# Nanobody variants against an Enterococcus DUF771 domain-containing protein

Target, the DUF771 domain-containing protein from Enterococcus (possibly one domain of it): MTQLIESKISIKIPSNLILIEKAKVLELENQSLIGQTWNAKDVTNRLGGKDIRDWKLVFYKHREEVDIKNGGFVKFPTRKGMPWKFHAKMTAHFIDNHWKEFMETKDRF

Starting nanobody, numbered sequentially rather than by an antibody scheme: QLQLVESGGGLVQAGGSMRLSCAASRNIDDYLMGWHRQAPGKQRELVAKILVFEPTYADSVKGRFTISRDNTKNTVYLQMNSLKVEDTAVYYCAALDIPTLQVYWGQGTQVTVSS

Predicted complex (target, then binder):
């Protein structure tokens, strides 16, 4: 015969800590863009479907700042067929800081 | 002030080839370079443009024309093959200054394709 002893305990969570589900932690980390690499489609999607012909001009305009060769976060294509690569978190920040410029720039050439 | 000077135009028979050159007065690394043309009585239209290594062509010239650039010579080329009478136009070299979006134009070179 198995005997069971039950008791109630209270565990106080320090005010600087919270209990959170592991699934919610993973969701929040995914939303942070940490460790993500974006391609051109990701940038287009971030800009609400804005045409690549238009938004790439903004990156070219700021190339000295944003090119990975200068310590930035964008790997520009250097030959035909080479894809764009972007550090997702830094690129999202750059887009937010230059949002008006992205919306107003259009390749009319 | 960027200055653009076209050369290489002239008279050619239909089916022939011609190469246009555009010499820039300064370094063109940071410019979107292009060729436009204007036929008599028509609006100026894009023929070809090149951003770094990525060319874009008008549908009417795809497969027949090739744009290229030599940044060491500050020069842009338009190789035109299988020329048609409807390619007859004044061809203008153009450059877009990417930081300012200002466009610079050459004086144009006449290309005449005879049947």
């Amino acid at each position: 015969m198995t005997q069971l002893i039950e008791s109630k305990i209270s565990i106080k969570i320090p005010s600087n800590l919270i209990l959170i589900e592991k699934a919610k932690v993973l969701e929040l980390e995914n939303q942070s863009l940490i460790g993500q690499t974006w391609n051109a489609k990701d940038v287009t999607n971030r800009l609400g479907g804005k045409d690549i012909r238009d938004w790439k001009l903004v990156f070219y305009k700021h190339r000295e700042e944003v090119d990975i060769k200068n310590g930035g976060f964008v790997k520009f294509p250097t030959r035909k067929g080479m894809p764009w690569k972007f550090h997702a978190k830094m690129t999202a920040h750059f887009i937010d800081n230059h949002w008006k410029e992205f919306m107003e720039t259009k390749d009319r050439f | 002030q960027l200055q653009l000077v076209e050369s290489g135009g002239g008279l050619v028979q239909a089916g022939g080839s011609m190469r246009l050159s555009c010499a820039a007065s300064r370094n063109i690394d940071d410019y979107l370079m292009g060729w436009h043309r204007q036929a008599p009585g028509k609006q100026r239209e894009l023929v070809a443009k090149i951003l770094v290594f990525e060319p874009t062509y008008a549908d009417s010239v795809k497969g027949r024309f090739t744009i290229s650039r030599d940044n060491t010579k500050n020069t842009v080329y338009l190789q035109m093959n299988s020329l048609k009478v409807e390619d007859t136009a004044v061809y203008y070299c153009a450059a877009l200054d990417i930081p300012t979006l200002q466009v610079y134009w050459g004086q144009g070179t006449q290309v005449t394709v005879s049947s």

All structures and binding outcomes here were predicted by computation; none was measured.

Step 1. The replacement p.Leu96Ile altered a binder CDR3 leucine that rested against target Phe109. Checked in silico, it looked like a major downgrade from the starting design, which remained the template, meaning the best design so far. The complex could not be modelled reliably, so no contacts explained the result; branching next to the backbone may have fitted poorly.

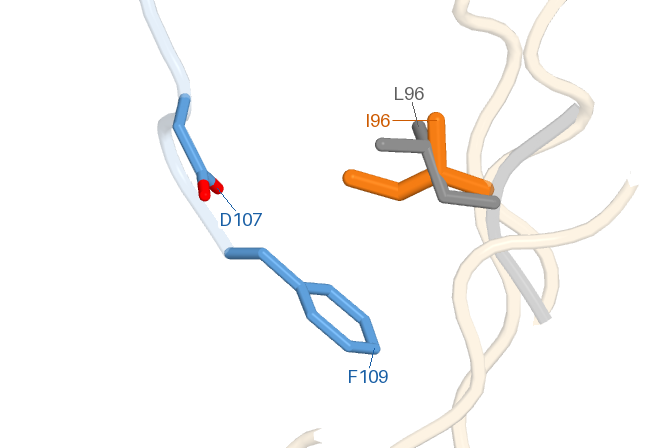
Binder p.Leu96Ile with target Asp107 and Phe109, showing the old side chain in gray, the new in orange and target residues in blue. These views use one predicted model apiece and draw its polar contacts as dashes; a bond that most other predictions lack is treated as absent in the text.

Step 2. In binder CDR2, p.Lys49Phe replaced a lysine that formed a salt bridge with target Asp107, lay against target Phe109 and hydrogen-bonded to its backbone. Afterward, the binder was predicted to hold on far more loosely than the template. Its placement was uncertain, but a phenyl ring could have supplied neither polar interaction, a likely reason for the drop.

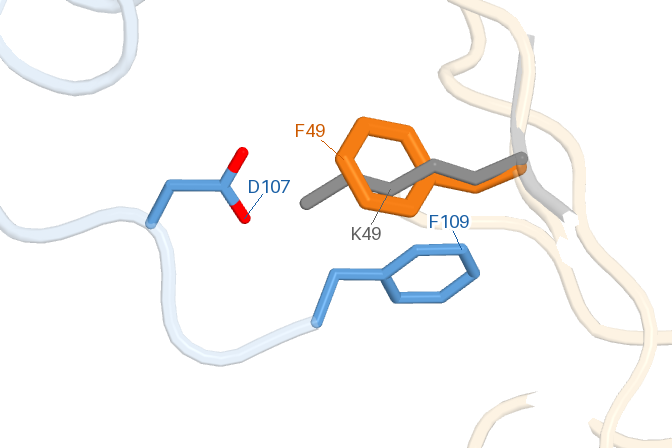
Binder p.Lys49Phe with target Asp107 and Phe109.

Step 3. The replacement p.Leu51Ala shortened a binder CDR2 side chain that touched target Lys56 and Tyr60. Grafting it onto the template greatly loosened the modelled grip. No dependable arrangement emerged; alanine was probably too small to cover the tyrosine ring and the lysine's hydrocarbon stem.

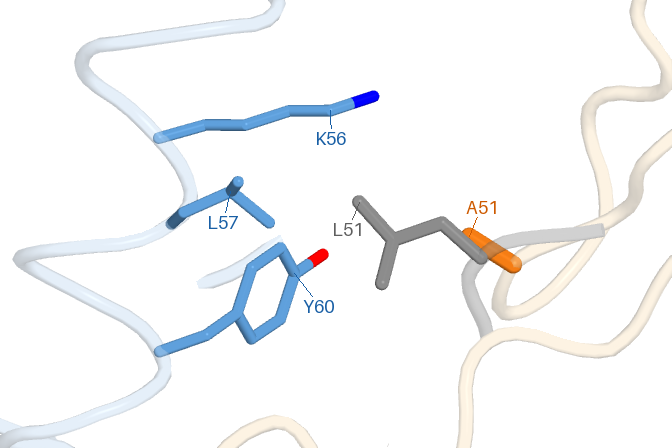
Binder p.Leu51Ala with target Lys56, Leu57 and Tyr60.

Step 4. With p.Glu54Gln, an amide replaced the binder CDR2 carboxylate that paired with target Lys56. The computed verdict was detrimental. The new contacts were unresolved, but because glutamine is close to glutamate in size, the missing charge was the likely cause.

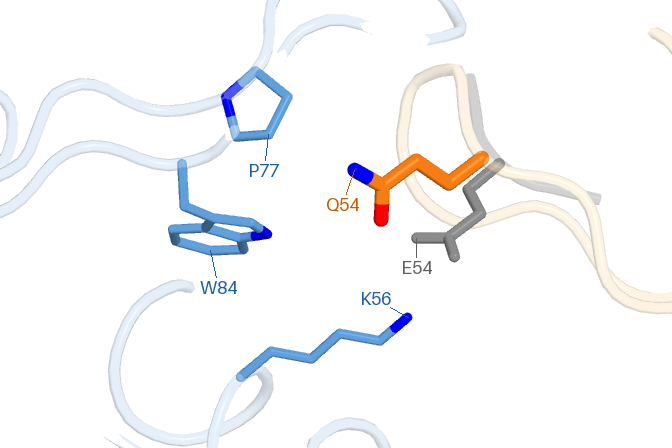
Binder p.Glu54Gln with target Lys56, Pro77 and Trp84.

Step 5. In binder CDR1, p.Leu32Lys put a lysine where leucine had met target Phe109. Introducing it brought a decline in predicted binding. The binder found no convincing position, perhaps because a charged group would have had to shed water beside the ring.

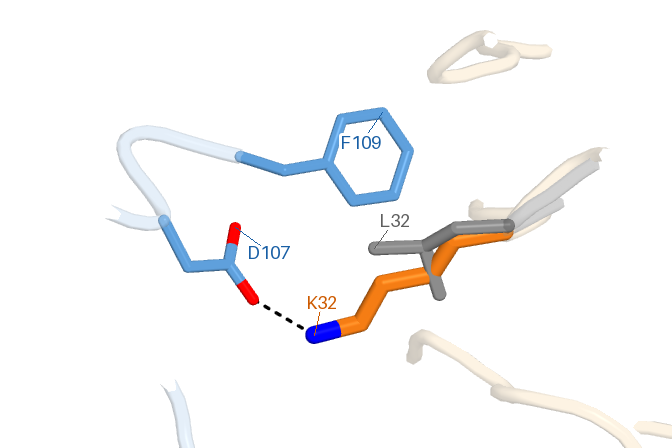
Binder p.Leu32Lys with target Asp107 and Phe109.

Step 6. The replacement p.Leu96Asp exchanged the binder CDR3 leucine on target Phe109 for a short acid. Swapped into the template, it impaired predicted binding. There was no trustworthy complex to inspect, though aspartate presumably lacked the nonpolar surface that leucine had offered the ring.

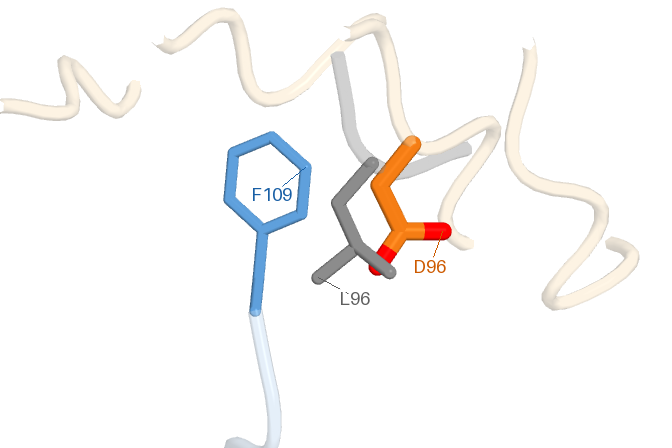
Binder p.Leu96Asp with target Phe109.

Step 7. In binder CDR1, p.Gly34Val added a side chain where glycine had only grazed target Phe109. In silico, this looked like a severe downgrade. The binding geometry was left undetermined. Valine may have occupied room the ring needed, since a residue with little contact can still matter by being small.

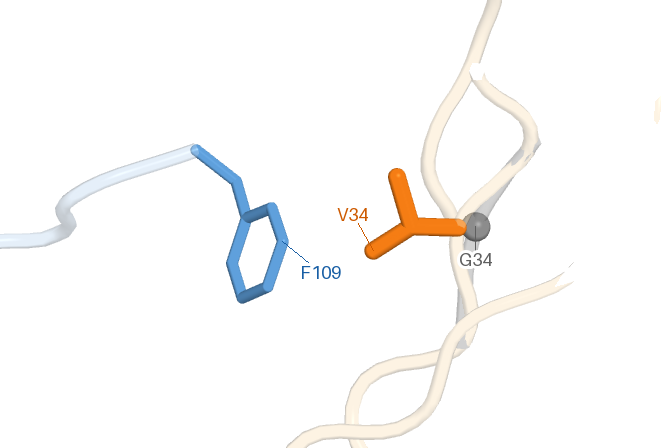
Binder p.Gly34Val with target Phe109.

Step 8. The replacement p.Leu32Met exchanged the binder CDR1 leucine beside target Phe109 for a longer, unbranched side chain. Afterward, the binder was expected to hold on more tightly, and this variant became the template. Binder Met32 touched the same ring, so the contacts did not explain the gain; its flexibility may have allowed a closer nonpolar fit.

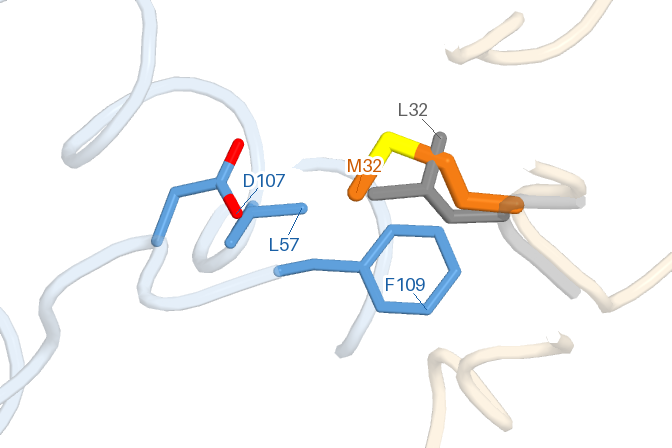
Binder p.Leu32Met with target Leu57, Asp107 and Phe109.

Step 9. In binder CDR2, p.Val52Gly removed a side chain that leaned on target Tyr60. Grafting it onto the template improved the modelled grip, and it was carried forward with Met32. Binder Gly52 scarcely reached the tyrosine, but binder Glu54 gained a hydrogen bond to target Trp84, and binder framework His36 gained contact with target Phe109. Meanwhile, binder Phe53 lost target Lys80, and binder Lys49 came near the like-charged target Arg53. Glycine probably let the loop settle in a way that outweighed those costs.

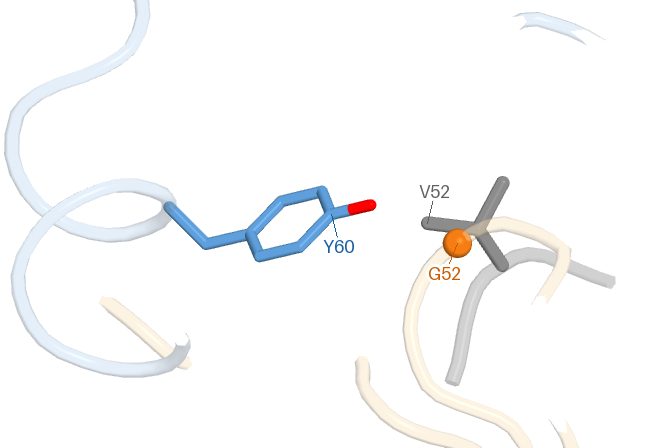
Binder p.Val52Gly with target Tyr60.

Step 10. The replacement p.Glu54Gln was made on this template, where binder Glu54 lay against target Lys56 and Trp84, with a salt bridge to the former and a hydrogen bond to the latter. The computed verdict was strongly detrimental. Glutamine only brushed target Lys56, Pro77, Arg79, Gly81 and Met82. Binder Lys49 was no longer close to target Arg53, but any relief apparently counted for less than the lost charged anchor.

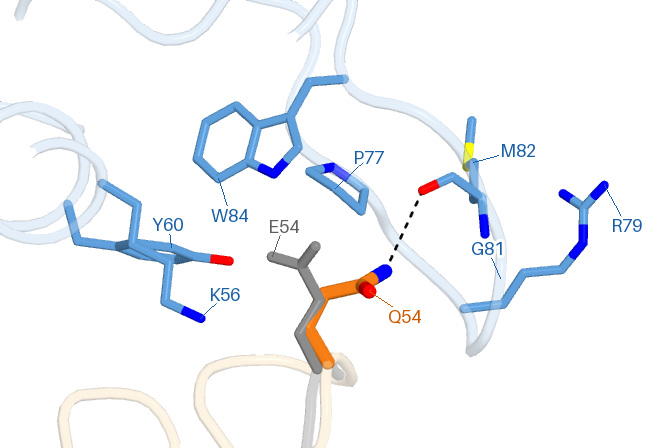
Binder p.Glu54Gln with target Lys56, Tyr60, Pro77, Arg79, Gly81, Met82 and Trp84.

Step 11. With p.Met32Leu, the binder methionine against target Phe109 reverted to leucine. The result was a decline in predicted binding, so Met32 stayed. Leucine still met the ring, again suggesting that the difference lay in the detailed fit.

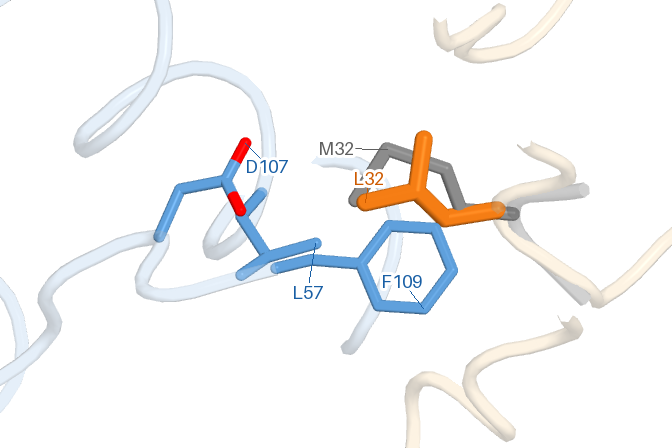
Binder p.Met32Leu with target Leu57, Asp107 and Phe109.

Step 12. In binder CDR2, p.Phe53Val replaced a ring that lay along target loop residues Thr78 and Arg79. Swapped into the template, it boosted predicted binding and was kept alongside Met32 and Gly52. Valine retained both contacts and added target Pro77, although binder Ile98 lost touch with target Leu57. The compact side chain may have nestled more easily against the loop.

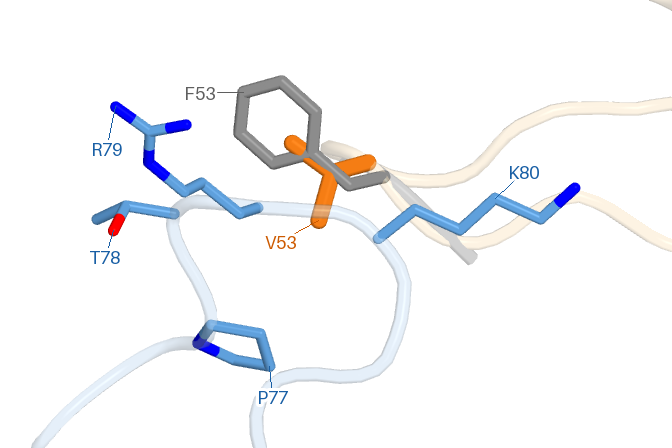
Binder p.Phe53Val with target Pro77, Thr78, Arg79 and Lys80.

Step 13. The replacement p.Gly52Thr placed a branched, polar side chain where the binder had hardly met target Tyr60. Checked in silico, it looked like a large downgrade. Threonine pressed against the tyrosine and hydrogen-bonded to it, while binder Glu54 gained contact with target Lys80 and a hydrogen bond to the backbone of target Gly81. However, that glutamate lost its salt bridge to target Lys56 and hydrogen bond to target Trp84, and binder Leu51 lost target Leu57. Like valine, threonine seemed to make a local contact at its neighbors' expense.

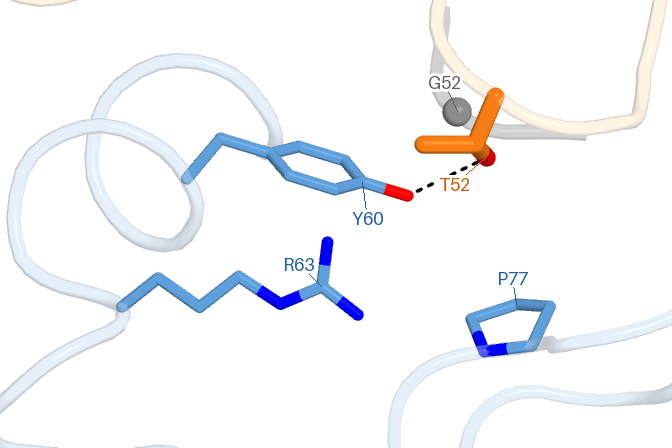
Binder p.Gly52Thr with target Tyr60, Arg63 and Pro77.

Step 14. With p.Glu54Tyr, an aromatic residue replaced the binder glutamate that paired with target Lys56, touched target Pro77 and Trp84, and hydrogen-bonded to that tryptophan. The binder was then predicted to hold on much more loosely. Tyrosine preserved all of these interactions except the salt bridge; elsewhere, binder Val53 gained target Lys80 and binder Leu96 lost target Leu57. Taken with the glutamine results, this pointed to negative charge as the key property.

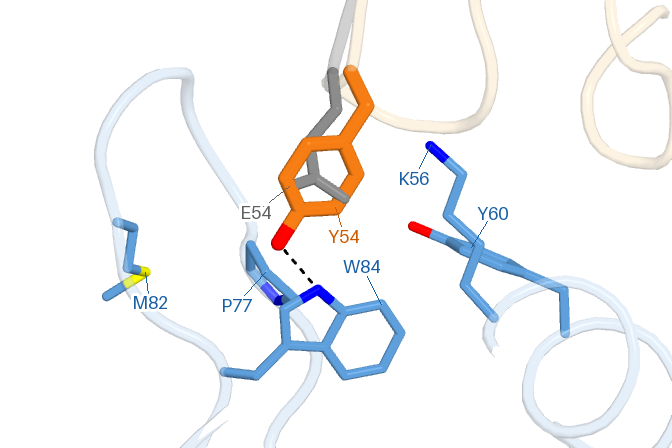
Binder p.Glu54Tyr with target Lys56, Tyr60, Pro77, Met82 and Trp84.

Step 15. In binder CDR3, p.Ala94Met enlarged a small residue that sat against target Phe109. Grafting it onto the template sharply loosened the modelled grip. Methionine made only glancing contact with the ring, and binder Met32 lost its own contact there. The added bulk probably pushed the ring out of its seat.

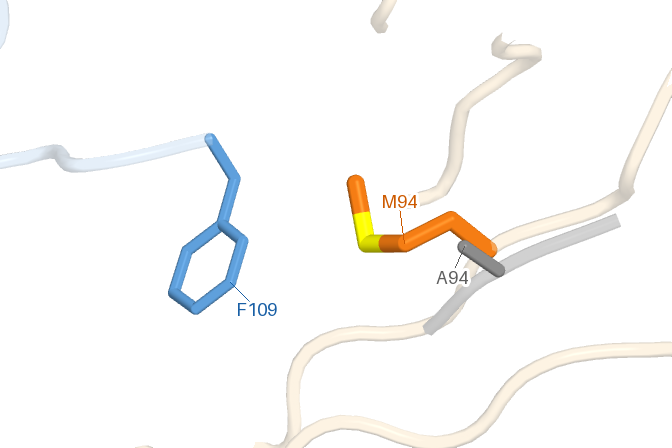
Binder p.Ala94Met with target Phe109.

Step 16. The replacement p.Leu96Ile was repeated, with binder Leu96 now touching both target Leu57 and Phe109. The computed verdict was detrimental. Isoleucine retained only the phenylalanine, which lost its contact with binder Val103 and its backbone hydrogen bond to binder Lys49. Moving the branch point apparently disturbed the surrounding pocket.

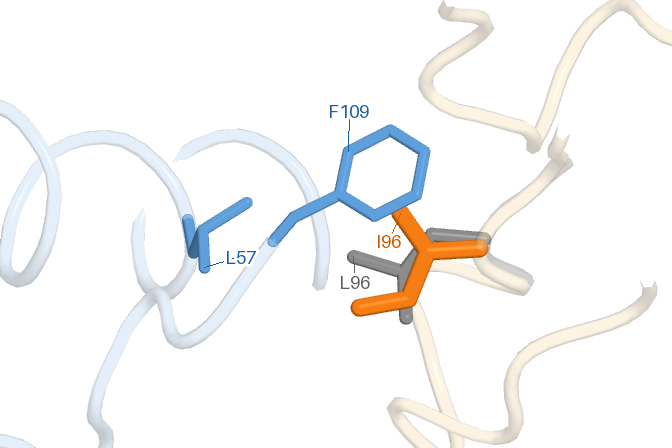
Binder p.Leu96Ile with target Leu57 and Phe109.

Step 17. With p.Val53Thr, a hydroxyl replaced one methyl of the binder valine lying on target Pro77, Thr78 and Arg79. Introducing it lowered predicted binding. Threonine kept the latter two contacts but lost the proline, whose ring likely preferred a nonpolar partner.

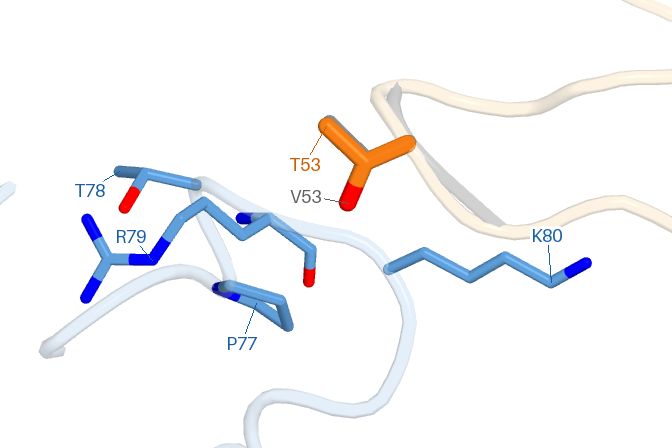
Binder p.Val53Thr with target Pro77, Thr78, Arg79 and Lys80.

Step 18. The replacement p.Leu96Trp put a large aromatic group at the binder position spanning target Leu57 and Phe109. Swapped into the template, it severely impaired predicted binding. Tryptophan kept both contacts and reached target Asp107, but binder Leu51, Ile98 and Val103 lost target Leu57, Tyr60 and Phe109, respectively. Its bulk may have wedged the surfaces apart.

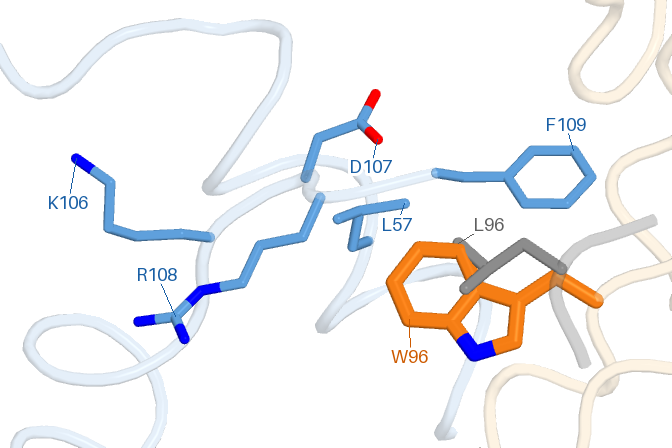
Binder p.Leu96Trp with target Leu57, Lys106, Asp107, Arg108 and Phe109.

The best design overall was the template from step 12, carrying p.Leu32Met + p.Val52Gly + p.Phe53Val. It ranked far above the start in predicted binding, and its interface was modelled with confidence.

Its sequence: QLQLVESGGGLVQAGGSMRLSCAASRNIDDYMMGWHRQAPGKQRELVAKILGVEPTYADSVKGRFTISRDNTKNTVYLQMNSLKVEDTAVYYCAALDIPTLQVYWGQGTQVTVSS

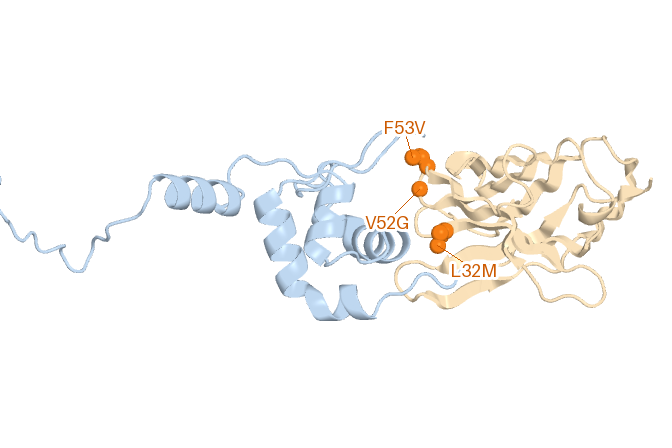
The final complex, with the target in pale blue, the binder in pale orange and the side chains that differ from the start as orange spheres.

The predictions favored a close-fitting pocket around target Phe109, lined by binder Met32, His36, Lys49, Ala94, Leu96 and Val103. In that region of the binder they preferred flexible, nonpolar methionine at 32, small residues at 34 and 94, and leucine at 96. They also favored two charged anchors: binder Lys49 for target Asp107 and the Phe109 backbone, and binder Glu54 for target Lys56 and Trp84.

Along the target's helical surface, nonpolar binder Leu51 covered target Leu57 and Tyr60, while binder Ile98 covered target Tyr60 and Lys61, although binder positions 36, 98 and 103 were never varied. In CDR2, the models preferred glycine at 52 and compact, nonpolar valine at 53, facing target Pro77 to Arg79. They disfavored neutralizing either anchor, shortening Leu51 to alanine, branching at 52, a hydroxyl at 53, charge at 32 or 96, isoleucine at 96, and extra bulk at 34, 94 or 96, even where the new side chain gained a contact of its own.